Researcher: The target is a bacterial dienelactone hydrolase domain-containing protein.

Target sequence: MLAEEIIIPVGDLHLIGNIFIPDDPKGIVIFSHGSGSSRRSPRNTMVASFLNSFHFGTLLFDLLTPEEDMDRDNRFNIPLLSSRLDAVTQWLAQQPYARGLNFGFFGASTGAASALYAAASNPLIKTVVCRGGRPDLAINILDKVNVPVLLIVGGNDEVVIDLNELALQNLHCPCKLEIVHKATHLFEEEGAMEKVSALAARWFTKYL

Starting minibinder: MSEKQKKILLELYKQVSNYYFADLDDDNEETRKKMLKELKKELIDAINELGGGDPEFKDIMKRVKNAKSVSEIFQYLYRL

Folding the sequences together gives this model.
Amino acid sequence: MLAEEIIIPVGDLHLIGNIFIPDDPKGIVIFSHGSGSSRRSPRNTMVASFLNSFHFGTLLFDLLTPEEDMDRDNRFNIPLLSSRLDAVTQWLAQQPYARGLNFGFFGASTGAASALYAAASNPLIKTVVCRGGRPDLAINILDKVNVPVLLIVGGNDEVVIDLNELALQNLHCPCKLEIVHKATHLFEEEGAMEKVSALAARWFTKYL
Amino acid sequence: MSEKQKKILLELYKQVSNYYFADLDDDNEETRKKMLKELKKELIDAINELGGGDPEFKDIMKRVKNAKSVSEIFQYLYRL
Repeated sequence: MLAEEIIIPVGDLHLIGNIFIPDDPKGIVIFSHGSGSSRRSPRNTMVASFLNSFHFGTLLFDLLTPEEDMDRDNRFNIPLLSSRLDAVTQWLAQQPYARGLNFGFFGASTGAASALYAAASNPLIKTVVCRGGRPDLAINILDKVNVPVLLIVGGNDEVVIDLNELALQNLHCPCKLEIVHKATHLFEEEGAMEKVSALAARWFTKYL
Repeated sequence: MSEKQKKILLELYKQVSNYYFADLDDDNEETRKKMLKELKKELIDAINELGGGDPEFKDIMKRVKNAKSVSEIFQYLYRL
């Protein structure tokens, strides 16, 4: 078992991550956090802890440095964020504790668009799960995503439902839209994040 | 609605979207109030700079000023 804070080199930058690798891991899920979030996201941490109990490794990392995060435009710069995900994935694949393992993405909100962008061109990624995502921000590359995609959306999040239905129309891979009853964009309602975690775990068990 | 008006509405929608889709680690009442105040200022400034006093945006300005949440503004602008 591995559980530690790590420093990930990306060009001249260093990104901070929290990695957990259980014994006999089934694969590693890399988290793409949303705008205004970080490696410390309570929602992503909850999903990661649940996935760890199903023998999945997890990496939660900061997509932006603190200085970069002060500029709101960077938080929505999908090409930049997807390049960060790609670089981190390539680096992780070279680490002794991750060699031979399959990788998947969990993308939250705008982080879902970045995850889909990166998965469209990175063959190491076997599947993507999105929570309350903005896959519409990645609409131009959805036809190039060749791995299974799960879209999880709150039932009271009508605009996001519409956006994810549009994305579903443009995906040609095995894909599914799951609605979490009465949930809104942040899934703060009782039981909502537990349902997200269970759906993600089931999906990764099948496809990672 | 004119093409100029449509472009202004798209800009307002983009600004509110950036706030609505924030996935804050420390989402609380204080943070939500701060975000709403910042959003209102941005939208009011944009309407004043881009709308040039167009009466079509008078109702939009009133709805922005009176809104009690980012979600309320987002839902309003989405439906326009």

Modeller: All structures and changes in binding described here are predictions, not measurements.

Researcher: The first round swaps D25->I in the binder's loop. What happens?

Modeller: Predicted affinity decreases sharply, and the binder has no reliable placement. D25 hydrogen-bonds to the target's S37 and S38 and rests against P42. Isoleucine's side chain cannot make those bonds, which may explain the loss.

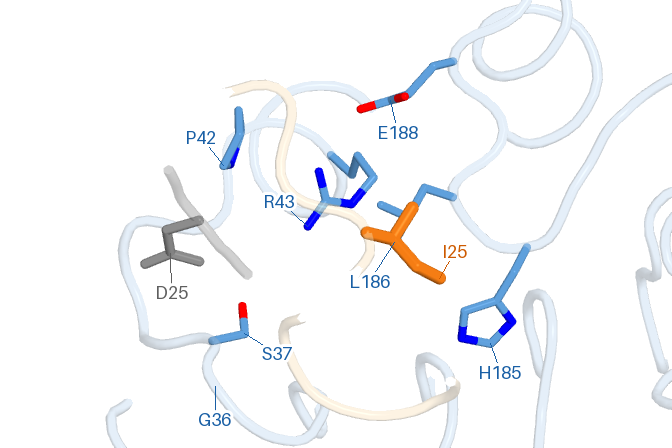
D25->I overlaid on the earlier pose near target S37, P42 and R43, with the old side chain gray, the new one orange and target residues blue. Only one of the repeated predictions is pictured each time, with dashes for its possible hydrogen bonds; the text follows the consensus of the predictions, so the two can differ.

Researcher: What about Q15->I + N18->F in helix 1 + M61->K in helix 3?

Modeller: This variant is predicted to bind more tightly and becomes the parent sequence. N18 lies against the target's F76, while the larger F18 covers both F76 and R72. I15 just brushes R72, and position 61 makes no lasting contact either way. Binder Y19 loses its packing on R72, and Y78 its hydrogen bond to target D162. An aromatic ring plausibly suits this patch, but no swap can be credited alone.

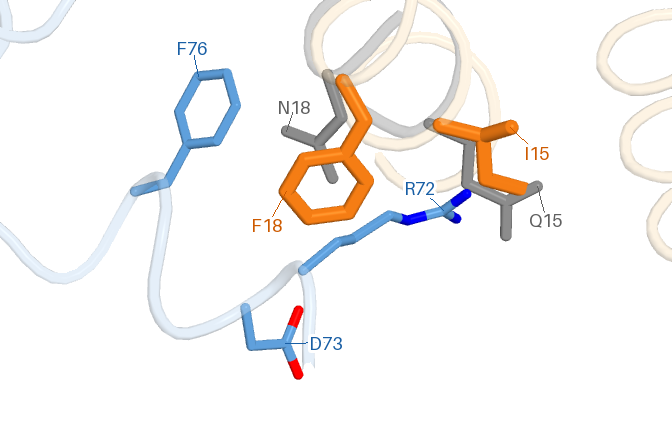
N18->F and Q15->I beside target R72, D73 and F76.

Researcher: And D25->G in the loop?

Modeller: It is predicted to weaken binding. Glycine gives up the aspartate's contacts, and binder D23 and L24 lose their backbone hydrogen bonds to target R43. With isoleucine, this suggests that the aspartate's polar group helps seat the loop.

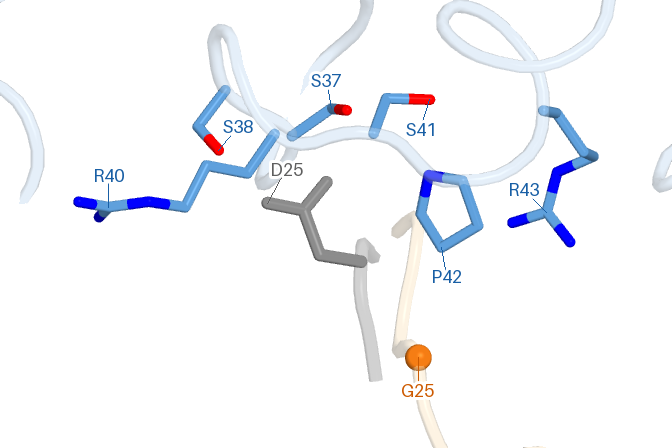
D25->G near target S37, S38, P42 and R43.

Researcher: How does S17->D in helix 1 fare?

Modeller: Predicted affinity increases, so D17 joins the parent sequence. Serine only grazes the target's F76. Aspartate packs against it and forms a salt bridge with target R134, and that pairing of opposite charges is the likely gain.

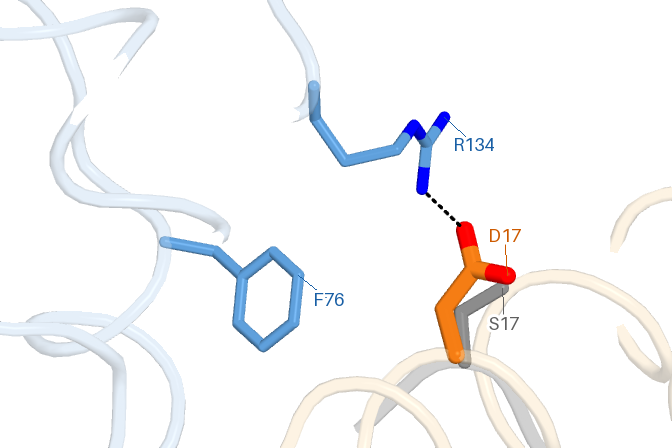
S17->D with target F76 and R134.

Researcher: What does D23->I do in the loop?

Modeller: The swap is predicted to be strongly deleterious, leaving the binding mode uncertain. D23 forms salt bridges with the target's R43 and R131, while its backbone hydrogen-bonds to S35, S37 and R43. Isoleucine would leave both arginines without this charge partner, probably removing an anchor.

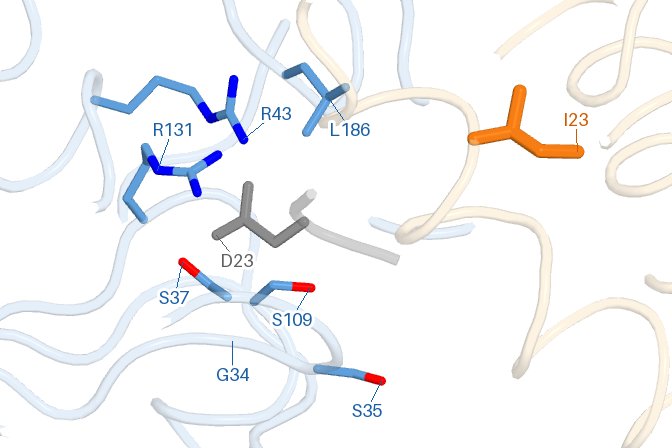
D23->I overlaid on the earlier pose among target S35, R43 and R131.

Researcher: Suppose the round combines D23->I with E29->P + D45->K in helix 2?

Modeller: It is predicted to bind far more weakly, again without a dependable pose. Binder E29 and D45 have no persistent target contacts to lose. D23->I alone is enough for such a drop, so we learn little about the other two.

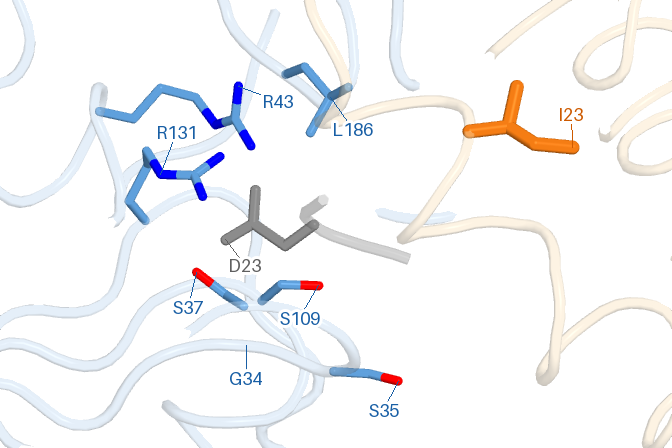
D23->I overlaid on the earlier pose near target G34, R43 and R131.

Researcher: What comes of I8->V in helix 1?

Modeller: It is predicted to be neutral, and the parent sequence stands. Neither side chain engages the target, and valine is a similar branched hydrophobe, one carbon smaller.

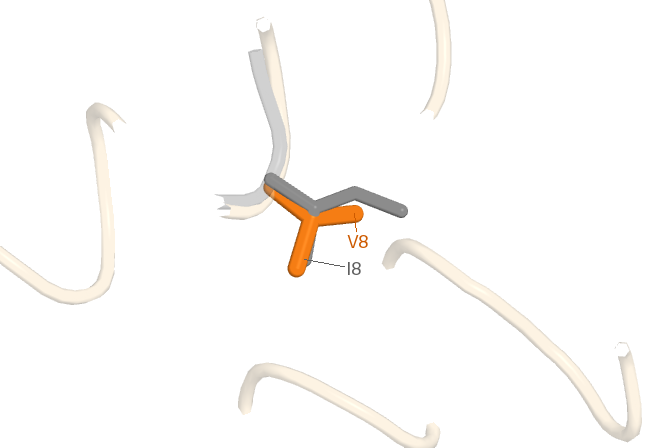
I8->V, with no target residue near enough to draw.

Researcher: Next is Y20->T + L24->E + Y78->S, in helix 1, the loop and helix 4.

Modeller: Predicted affinity falls steeply, and no trustworthy complex emerges. In the parent sequence, Y20 hydrogen-bonds to target D157 and packs against H185, L24 rests on G36, and Y78 on V159. Two rings shrink and a hydrophobe becomes charged, so the cost could come from any of them.

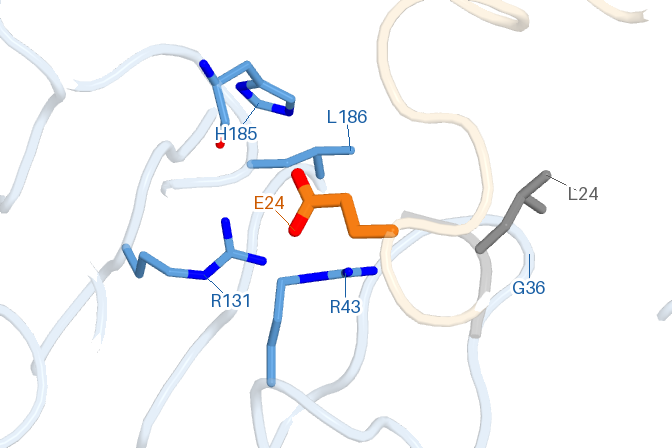
L24->E overlaid on the earlier pose near target G36, R43 and H185.

Researcher: And D17->S with the loop swaps L24->D + N28->D?

Modeller: Together they are predicted to weaken binding greatly. Returning to S17 removes the salt bridge to target R134. D24 keeps the backbone hydrogen bond to target R43 but leaves G36, and position 28 stays off the target. Reversing a helpful swap probably contributes, though the added acids may too.

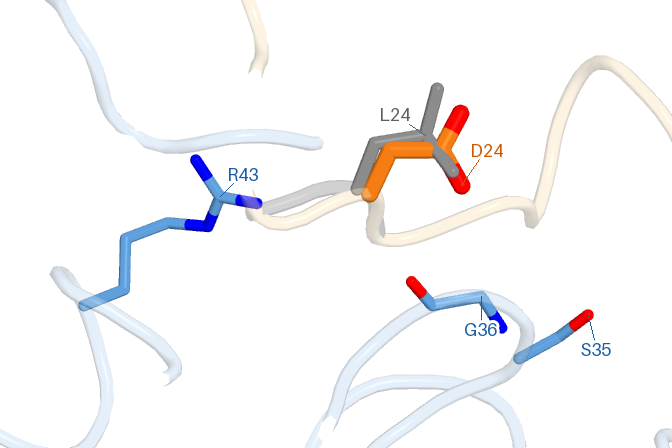
L24->D beside target S35, G36 and R43.

Researcher: How about R32->K + E42->P in helix 2 + F74->M in helix 4?

Modeller: The binder is predicted to bind much more weakly, with its position unresolved. Binder R32 and E42 form salt bridges with target E188 and R72, respectively, and F74 covers target V159 and V160. Lysine keeps the charge and methionine stays hydrophobic, whereas proline drops a charge and can break a helix. That makes proline a suspect, but its effect is not isolated.

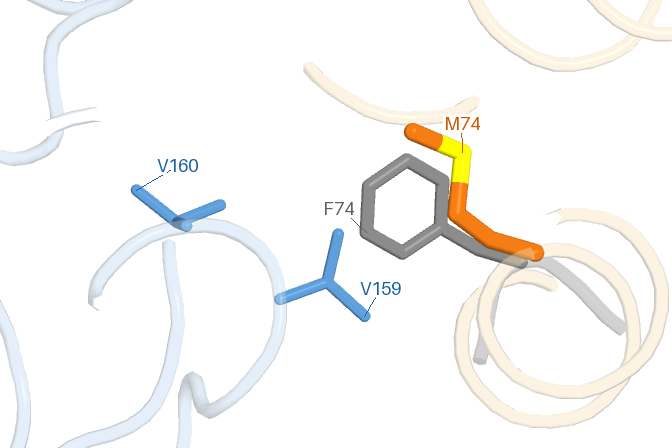
F74->M overlaid on the earlier pose beside target V159 and V160.

Researcher: What does E56->I in helix 3 change?

Modeller: Predicted affinity is essentially unchanged, so the swap is not kept. Neither residue has a stable target contact. Binder D27 slips off target L186, at no apparent cost.

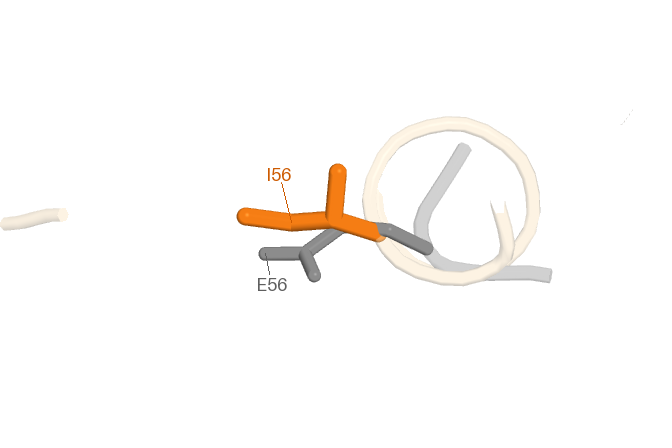
E56->I, with no target residue within drawing range.

Researcher: What happens with Y20->H in helix 1?

Modeller: This is predicted to be deleterious. Like tyrosine, histidine hydrogen-bonds to target D157 and packs against H185, so the contacts do not explain the decline. Perhaps the smaller ring fits less well.

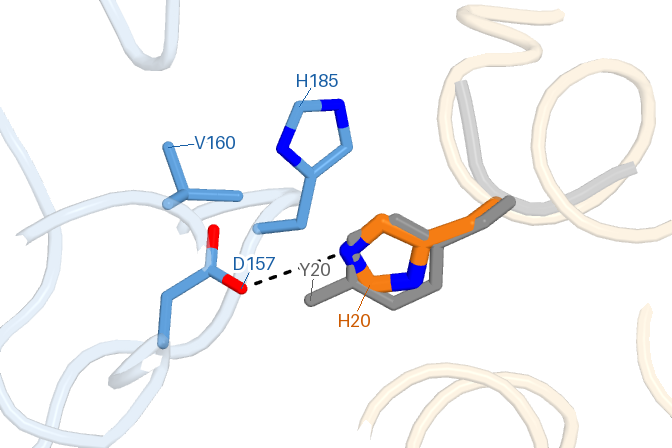
Y20->H with target D157, V160 and H185.

Researcher: And Y20->D?

Modeller: Predicted affinity decreases a great deal. The bond to target D157 and the packing on H185 give way to a backbone hydrogen bond with H185. Binder Q75 and Y78 gain contacts with target V159 and R134, without compensating. Position 20 seems to favor a large ring, and an acid may also be repelled by D157.

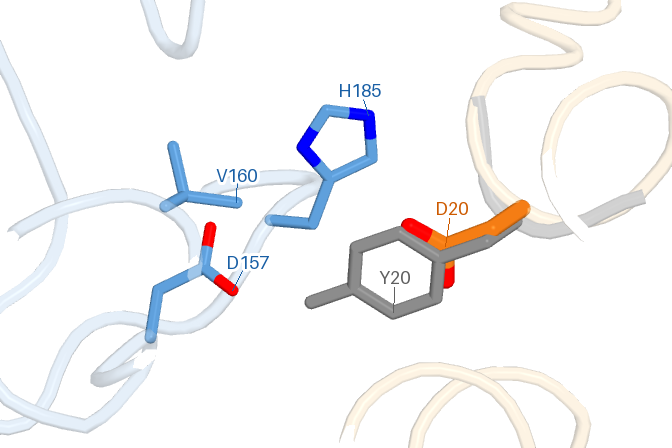
Y20->D near target D157, V160 and H185.

Researcher: What about A22->P in the loop?

Modeller: The variant is predicted to bind more weakly. Both residues only skim the target's S35 and L186, but neighboring binder D23 loses its packing on G34 and its backbone hydrogen bond to R43. Proline's constrained backbone may distort the loop.

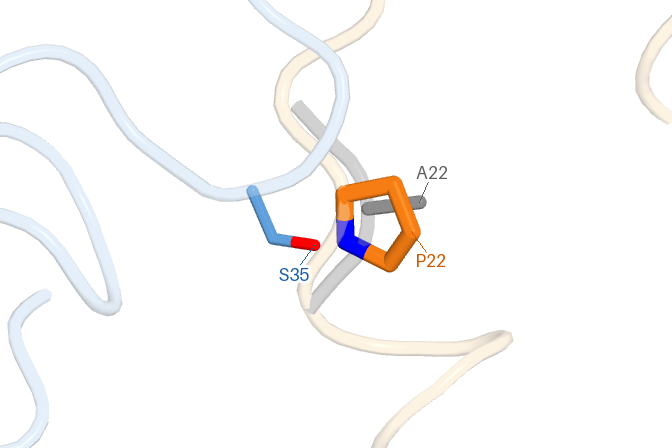
A22->P next to target S35.

Researcher: And D27->A, also in the loop?

Modeller: It is predicted to strengthen binding and enters the parent sequence. D27 packs on target L186 but sits close to the like-charged E188. Alanine only grazes E188, presumably relieving repulsion. Binder Q75 and Y78 gain contacts with target V159 and R134, while D23 loses backbone hydrogen bonds to S37 and R43, and L24 leaves G36.

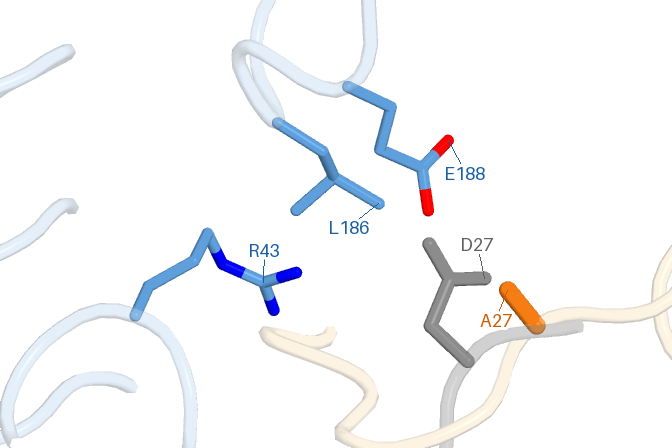
D27->A near target R43, L186 and E188.

Researcher: Which design comes out best overall?

Modeller: The one carrying Q15->I + S17->D + N18->F + D27->A + M61->K. It is predicted to bind far more tightly than the start, with a confidently modelled interface.

Final sequence: MSEKQKKILLELYKIVDFYYFADLDDANEETRKKMLKELKKELIDAINELGGGDPEFKDIKKRVKNAKSVSEIFQYLYRL

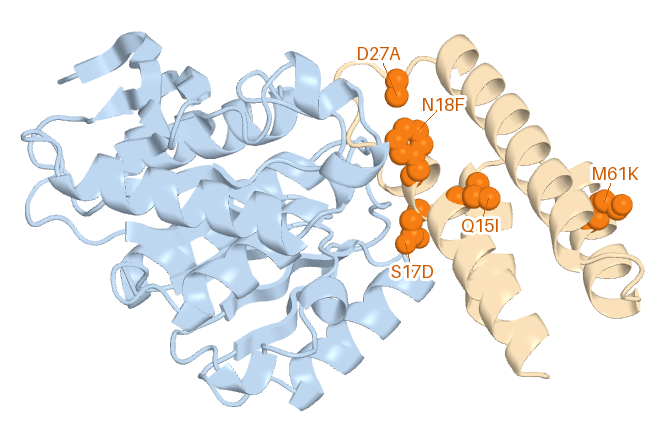
The final complex, with the target pale blue, the binder pale orange and side chains changed from the start as orange spheres.

Researcher: So what does this target want from a binder?

Modeller: The predictions favor acids facing its arginines: binder D23 at R43 and R131, and D17 at R134. They also favor aspartate at 25, beside target P42, and tyrosine at 20, against target D157 and H185.

The modelled interface also uses binder F18 on target R72 and F76, F21 on T110, R134 and V160, and F74 and Y78 on V159. Salt bridges link binder R32 to target E188, E42 to R72, and R79 to E158 and D162. None of these binder positions is tested alone.

At binder 27, the predictions prefer small, uncharged alanine to an acid near target E188. They argue against proline at 22, histidine or aspartate at 20, and losing the aspartate at 23 or 25.